The target is the addiction module toxin RelE from the Microgenomates group: MYEIILSPLAVKRYKRIGTKEQPKADRKIESLSNNPFIGKALSGEYKGRFSLRAWPLRIIYTIDREAQTVTIITINYRGSVYKN

The starting binder is a nanobody, numbered sequentially along its chain: QVQLVESGGGLVQAGGSLRLSCAVSGRTDNTGAVGWFRQAPGKEREFVATISWLFDKTLYADSVKGRFTISRDTAKNMVFLQMNSLKIEDTALYYCAVDLSRRWKPPKNEDKVDYWGQGTQVTVSS

Structure prediction before any mutation:
């Protein structure tokens, strides 16, 4: 099982998730503990990061296999026009 | 850095209730979990309950599950332990404990604790 840690940005974004979306976000975050490889590996300038869809949200994270840790970098609404 | 002040301990008859409080001050923006451990005379300190400061995820020791409830007040930087249906074996010094990591699931292991309070005594009599 992987330990899940949130970056400061991810904490900020998690707190802004609407109440309708929060249960799905929670379930998706918890699923990373069992298998962090269920997301899509990103390439290019984002190489080393993974993306997990939790429509209307997207979870961006990294995996450290040696430490058995997932770090959630950010959680974004798809199509959001807000910065941050 | 982080300071923890427990209160609410005391003497209570078996079957009774107490509510413990922990005031958390200092660098609380990095606090991931706040919890309670207890130590009875002659025994090792043991996990009781913990709550994620950030995500409201809770964990309980099997011995207290269903009887104790941990909660928090984010605005006041306080964590509470409501203890119901108290038993003589619940008699112990109760410590507030802080884990600074932003963990999704709060830890049970005291090795993850970064700061300890001085403790508040709970004594349950027959």
């Amino acid at each position: 099982m992987y330990e899940i840690i949130l970056s400061p940005l991810a904490v900020k974004r998690y707190k802004r998730i609407g109440t309708k979306e929060q249960p799905k976000a929670d379930r998706k975050i918890e699923s990373l503990s069992n298998n962090p490889f269920i997301g899509k590996a990103l390439s290019g300038e984002y190489k080393g990061r993974f993306s997990l869809r939790a429509w209307p949200l997207r979870i961006i994270y990294t995996i450290d296999r040696e430490a058995q840790t997932v770090t959630i970098i950010t959680i974004n609404y798809r199509g959001s026009v807000y910065k941050n | 850095q982080v300071q923890l002040v427990e209160s609410g301990g005391g003497l209570v008859q078996a079957g009774g209730s107490l509510r413990l409080s922990c005031a958390v001050s200092g660098r609380t923006d990095n606090t991931g979990a706040v919890g309670w451990f207890r130590q009875a005379p002659g025994k090792e300190r043991e996990f009781v309950a913990t709550i994620s400061w950030l995500f409201d995820k809770t964990l309980y020791a099997d011995s207290v599950k269903g009887r104790f409830t941990i909660s928090r007040d984010t605005a006041k930087n306080m964590v509470f332990l409501q203890m119901n249906s108290l038993k003589i074996e619940d008699t112990a010094l109760y410590y507030c404990a802080v884990d600074l990591s932003r963990r999704w699931k709060p830890p049970k292991n005291e090795d993850k604790v970064d700061y300890w309070g001085q403790g508040t005594q709970v004594t349950v009599s027959s």

All structures and binding changes described here are a computational model's predictions, and none is an experimental observation.

## Mutant 1: K57V and W104L

Q: How should the K57V, W104L mutant rank against the starting design, our current lead, in predicted binding?

A: Below it. In the binder's CDR3, Trp104 packs against the target's Ile4, Leu6, Tyr14, Asp26, Ile29 and Glu30, and hydrogen-bonds to Glu30. The smaller leucine keeps the backbone hydrogen bond to Ile4 but packs against only Ile4 and Glu30. In CDR2, valine cannot maintain Lys57's salt bridge to the target's Asp26. Either loss could matter, and new contacts with the target's Tyr14 and Lys15 apparently fail to compensate.

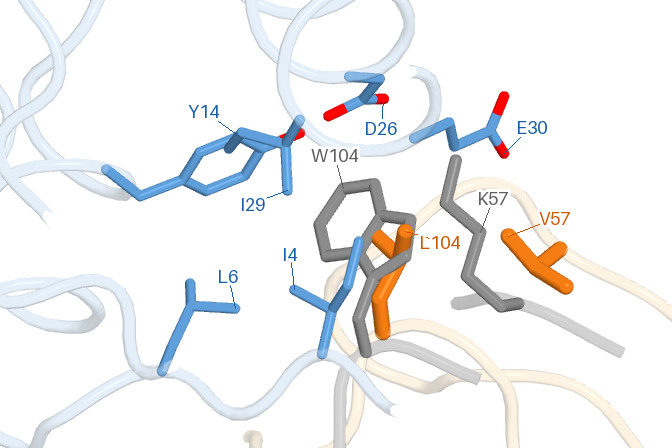
W104L and K57V near the target's Ile4, Leu6, Tyr14, Asp26, Ile29 and Glu30, with old side chains gray, new ones orange and target residues blue. Dashes in these pictures mark polar contacts in a single prediction; the text follows the consensus of the predictions, so the two can differ.

## Mutant 2: F55I and R103K

Q: Are F55I and R103K together predicted to enhance affinity, reduce it or be neutral?

A: They reduce it. The binder's Phe55, in CDR2, rests against the target's Leu6 and Tyr14, whereas isoleucine reaches only Tyr14. In CDR3, lysine preserves Arg103's packing and salt bridge with the target's Glu3. The missing Leu6 contact is the visible difference, although lysine may also be an imperfect substitute.

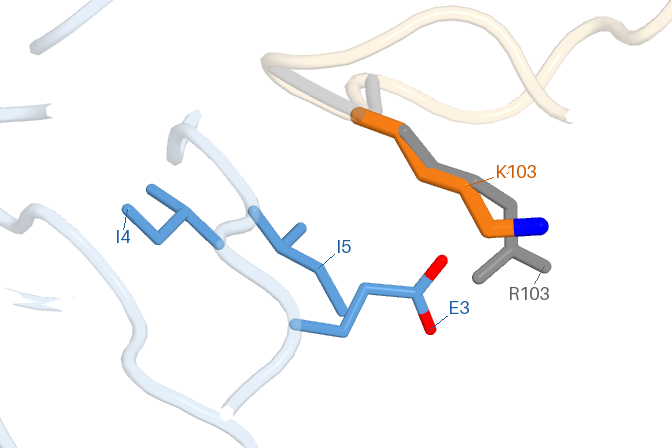
R103K beside the target's Glu3, Ile4 and Ile5.

## Mutant 3: F55L and R103W

Q: How does the F55L, R103W mutant stack up against the current lead on predicted binding?

A: Far behind it. No reliable bound arrangement emerges, so there are no new contacts to compare. Tryptophan is bulky and cannot form Arg103's salt bridge to the target's Glu3, but this pair alone cannot tell us which replacement is responsible.

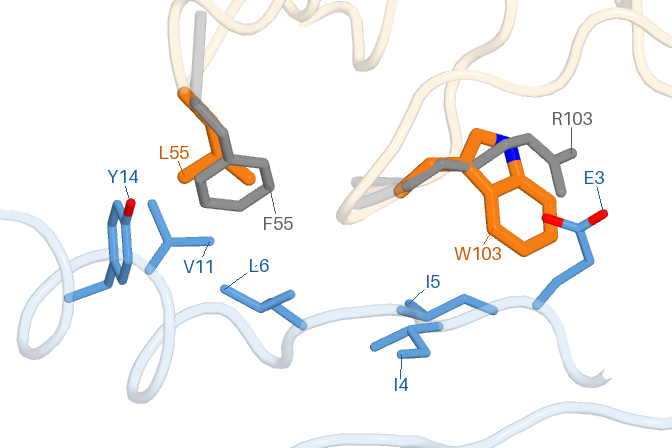
F55L and R103W with the target's Glu3 to Leu6, Val11 and Tyr14.

## Mutant 4: L54R and R103E

Q: Do L54R and R103E make the binder less effective in the prediction?

A: Yes, less effective. At binder position 54, in CDR2, arginine packs against the target's Val11 as leucine does. Glu103, however, puts a negative charge beside the target's Glu3, and the binder's Arg102 loses contact with the target's Ser7. Exchanging attraction for repulsion is the likeliest cause.

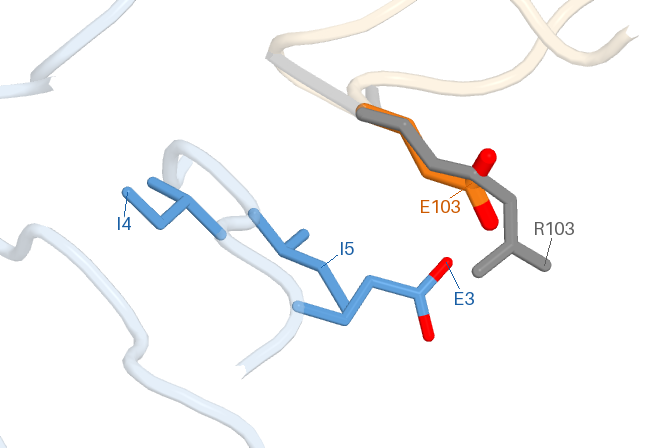
R103E near the target's Glu3, Ile4 and Ile5.

## Mutant 5: R102E

Q: Where should R102E rank relative to the current lead in modelled binding?

A: Below it. The binder's Arg102 lies across the target's Leu6, Ser7, Pro8 and Val11, where a strand leads into a helix. Glutamate keeps the backbone-to-backbone hydrogen bond with Leu6, but loses a further bond to that backbone and packs only against Val11. The binder's Trp104 also loses its Leu6 contact. Arginine's reach and hydrogen-bond donors seem to suit this spot.

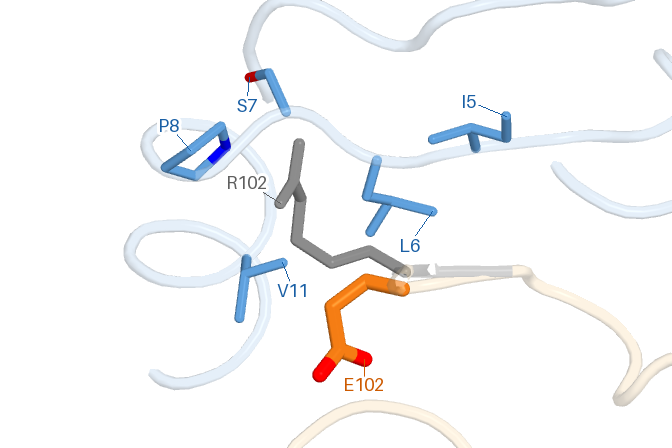
R102E alongside the target's Ile5 to Pro8 and Val11.

## Mutant 6: F55L

Q: Would you class F55L alone as raising, lowering or preserving predicted affinity?

A: Preserving it. Leucine packs against the target's Leu6 and Tyr14 just as Phe55 does, so an aromatic ring appears unnecessary. This points to R103W, alone or in combination, as the trouble in mutant 3. The current lead keeps Phe55.

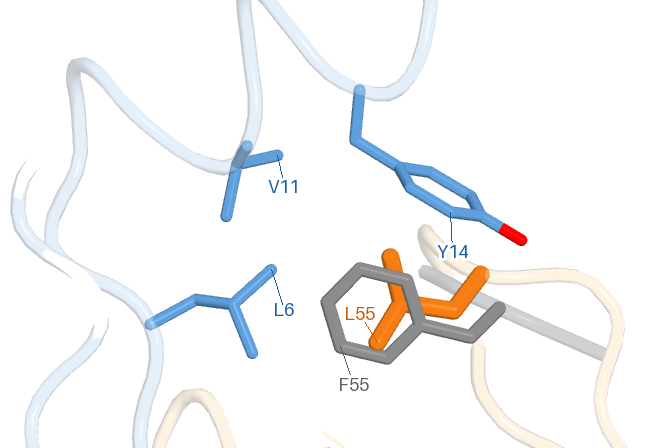
F55L facing the target's Leu6, Val11 and Tyr14.

## Mutant 7: T31I and S101R

Q: How does the T31I, S101R mutant compare with the current lead on computed binding?

A: It comes out ahead, and both replacements carry forward. Binder position 31, in CDR1, has no persistent target contact before or after. In CDR3, Arg101 just grazes the target's Ile5, where serine has no lasting contact. So faint a touch hardly explains the gain, and neither replacement can be credited separately.

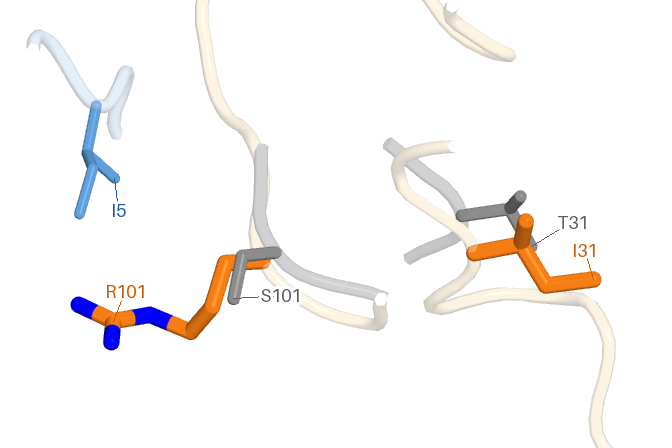
S101R and T31I, shown with the target's Ile5.

## Mutant 8: N109D

Q: Is N109D expected to weaken binding?

A: No, it is about equally effective. Neither asparagine nor aspartate at this CDR3 position engages the target steadily, which may be why the added charge matters little. The replacement is not kept.

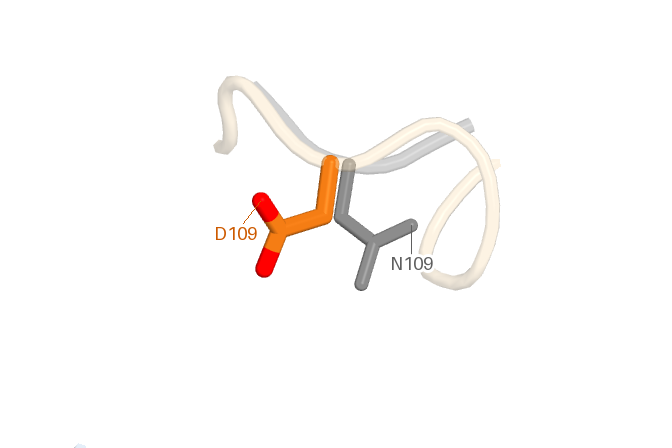
N109D, with no target residue near enough to draw.

## Mutant 9: R101K and R103G

Q: What rank does the R101K, R103G mutant take in predicted binding?

A: It falls below the current lead. Lys101 only skims the target's Glu3 and Ile5. Glycine removes Arg103's packing and salt bridge with Glu3, and the binder's Arg102 slips off the target's Ser7. Losing the charge pair probably matters most, though glycine may also loosen the loop.

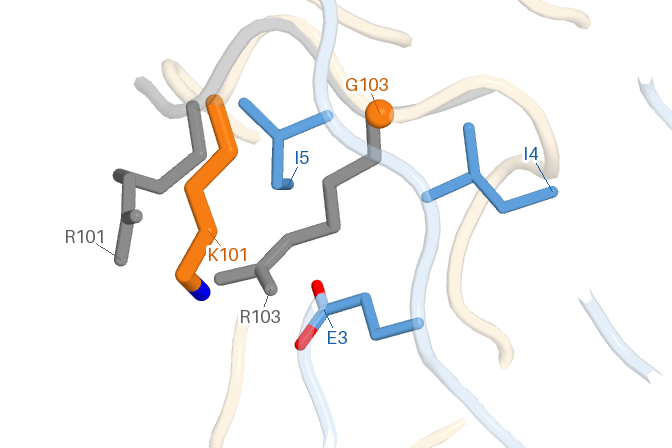
R103G and R101K by the target's Glu3, Ile4 and Ile5.

## Mutant 10: D29F and N109D

Q: Is the D29F, N109D pair affinity-enhancing, affinity-reducing or neutral in the model?

A: Neutral. Binder positions 29, in CDR1, and 109 lack stable target contacts with either old or new side chains. The current lead stays unchanged.

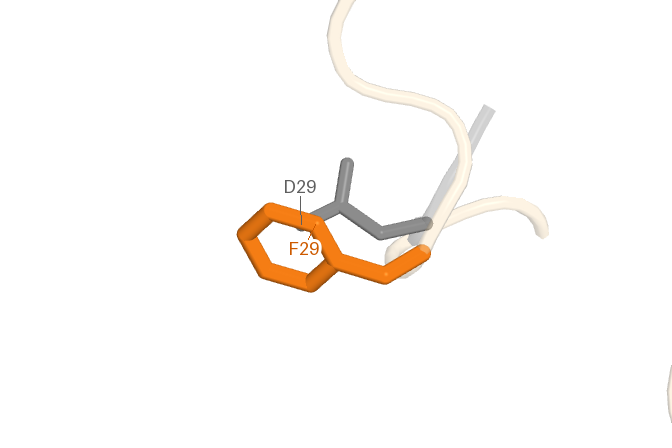
D29F, with no target residue within drawing range.

## Mutant 11: R102Y and R103E

Q: How does the R102Y, R103E mutant fare against the current lead on predicted binding?

A: It is far behind. Tyr102 retains the backbone pairing with the target's Leu6 but loses arginine's additional hydrogen bond, and packs against Val11 instead of Ser7 and Pro8. Glu103 again confronts the target's Glu3 with a like charge. The binder's Lys112 gains a salt bridge to Glu3 and Arg101 settles against the target's Ile5, apparently without offsetting those losses.

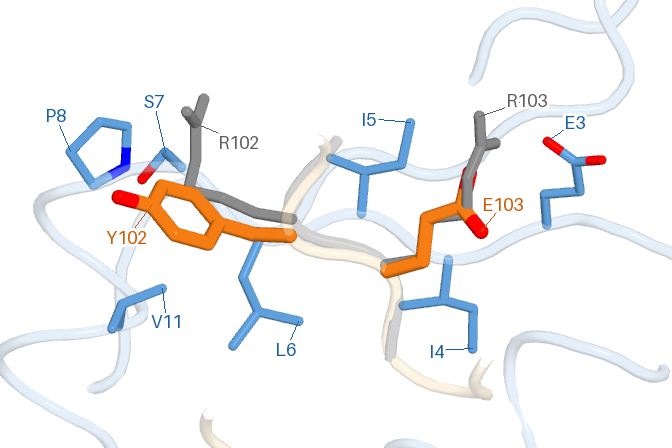
R102Y and R103E along the target's Glu3 to Pro8 and Val11.

## Mutant 12: L54I

Q: Does L54I leave the binder less effective, as modelled?

A: No, it is about as effective. Isoleucine and leucine are hydrophobic isomers, and both pack against the target's Val11. The current lead keeps Leu54.

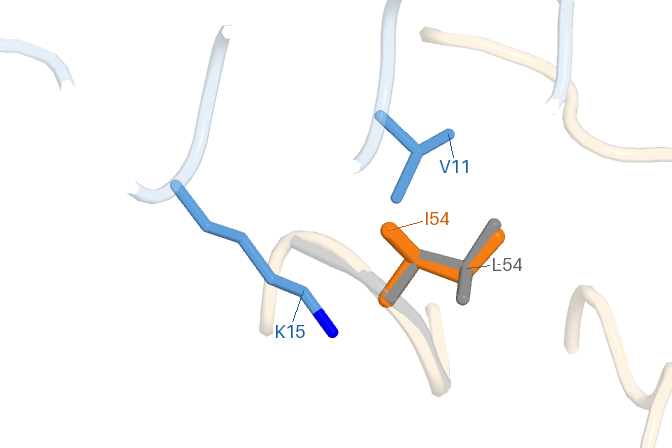
L54I next to the target's Val11 and Lys15.

## Mutant 13: L54Y, R101N, R102V and R103H

Q: Where does the mutant with L54Y, R101N, R102V and R103H belong in the predicted binding order?

A: Below the current lead. Tyr54 adds the target's Lys15 to its Val11 contact, and Asn101 still grazes Ile5. Val102 keeps the backbone pairing with the target's Leu6 but gives up the extra hydrogen bond, Ser7 and Pro8, packing against Val11 instead. His103 hydrogen-bonds to the target's Glu3, while the salt bridge passes to the binder's Lys112. Losing Arg102 and Arg103 plausibly outweighs the new contacts, though no replacement is isolated.

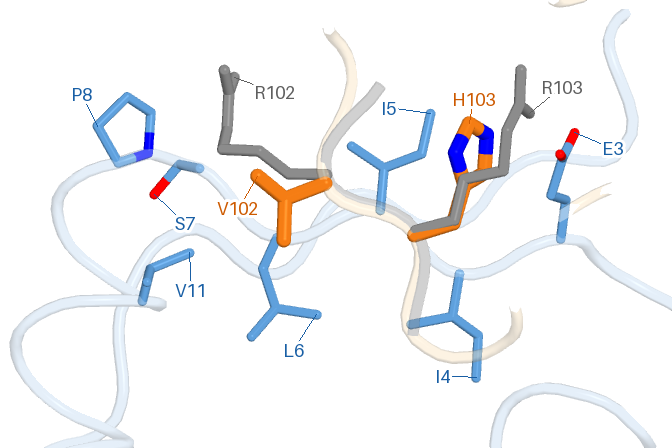
R102V and R103H with the target's Glu3 to Pro8 and Val11.

## Mutant 14: F55K, D99S, R102W and R103N

Q: How would you classify the predicted effect of F55K, D99S, R102W and R103N on affinity?

A: Strongly affinity-reducing. The binder shifts, and Trp102 takes over much of Trp104's site, against the target's Ile4, Leu6, Asp26, Ile29 and Glu30. Trp104 loses its hold on Ile4 and Leu6. Asn103 forms hydrogen bonds to the target's Tyr2, Ile4 and Ser33 but no salt bridge. Lys55 keeps the target's Tyr14 and loses Leu6, while binder position 99 remains without steady contact. The site seems to attract tryptophan, but filling it from position 102 sacrifices the original arrangement.

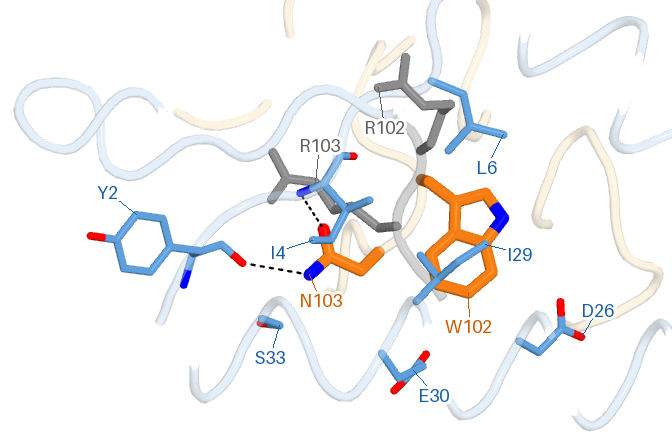
R102W and R103N, with the old binder overlaid on the new pose, among the target's Tyr2, Ile4, Leu6, Asp26, Ile29, Glu30 and Ser33.

## Mutant 15: V113F

Q: How does V113F measure up to the current lead on predicted binding?

A: It is ahead and becomes the current lead. Neither side chain at this CDR3 position touches the target consistently, so contacts do not explain the gain. Phenylalanine might support the loop's shape, but that is conjecture.

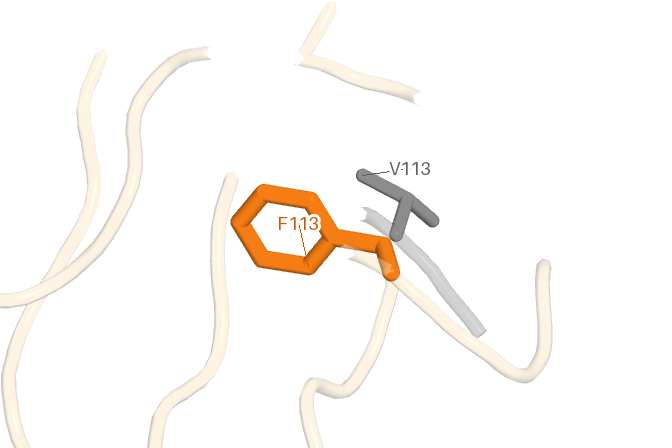
V113F, with no target residue close enough to show.

## Mutant 16: D29F, G32A, W53L and K105Y

Q: Are D29F, G32A, W53L and K105Y together predicted to make the binder less effective?

A: No, more effective, and all are kept. Binder positions 29 and 32 in CDR1 and 53 in CDR2 have no lasting target contact before or after. In CDR3, Tyr105 packs against the target's Glu30, replacing Lys105's salt bridge. That charge pair thus seems dispensable, but the gain cannot be assigned to any one replacement.

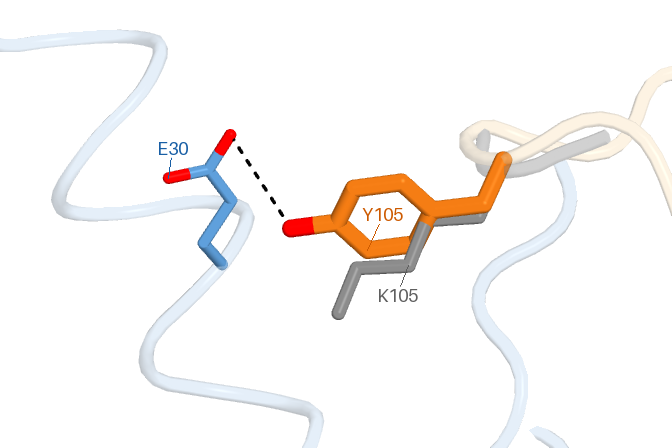
K105Y beside the target's Glu30.

## What this target wants

Mutant 16 is the best design overall, with predicted binding far better than the start and a confidently modelled interface. It carries D29F, T31I, G32A, W53L, S101R, K105Y and V113F: QVQLVESGGGLVQAGGSLRLSCAVSGRTFNIAAVGWFRQAPGKEREFVATISLLFDKTLYADSVKGRFTISRDTAKNMVFLQMNSLKIEDTALYYCAVDLRRRWYPPKNEDKFDYWGQGTQVTVSS

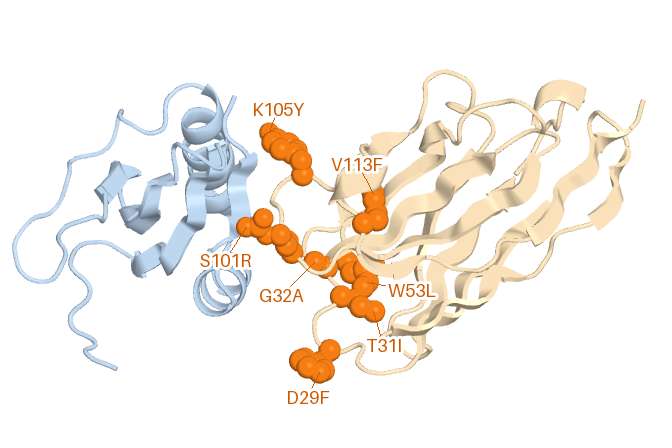
The whole final complex, with the target pale blue, the binder pale orange and side chains that differ from the start as orange spheres.

The predictions favor a CDR3 that pairs backbone to backbone with the target's strand at Ile4 and Leu6. Along it, the binder's Arg102 reaches Ser7, Pro8 and Val11, Arg103 meets Glu3 with a positive charge, and Trp104 spans the site between the strand, Tyr14 and the Asp26 to Glu30 helix. Every mutant altering these positions is predicted to bind worse, although only position 102 is tested alone. Nearby, the binder's Tyr105 rests on the target's Glu30, and Lys112 adds a salt bridge to Glu3.

In CDR2, the predictions support hydrophobic side chains: leucine or isoleucine at 54 for the target's Val11, and phenylalanine or leucine at 55 for its Leu6 and Tyr14. They argue against glutamate at 102 or 103, tryptophan at either, glycine at 103 and a smaller side chain at 104. The predicted gains come with this core intact and with replacements around it, mostly at positions that make little or no target contact.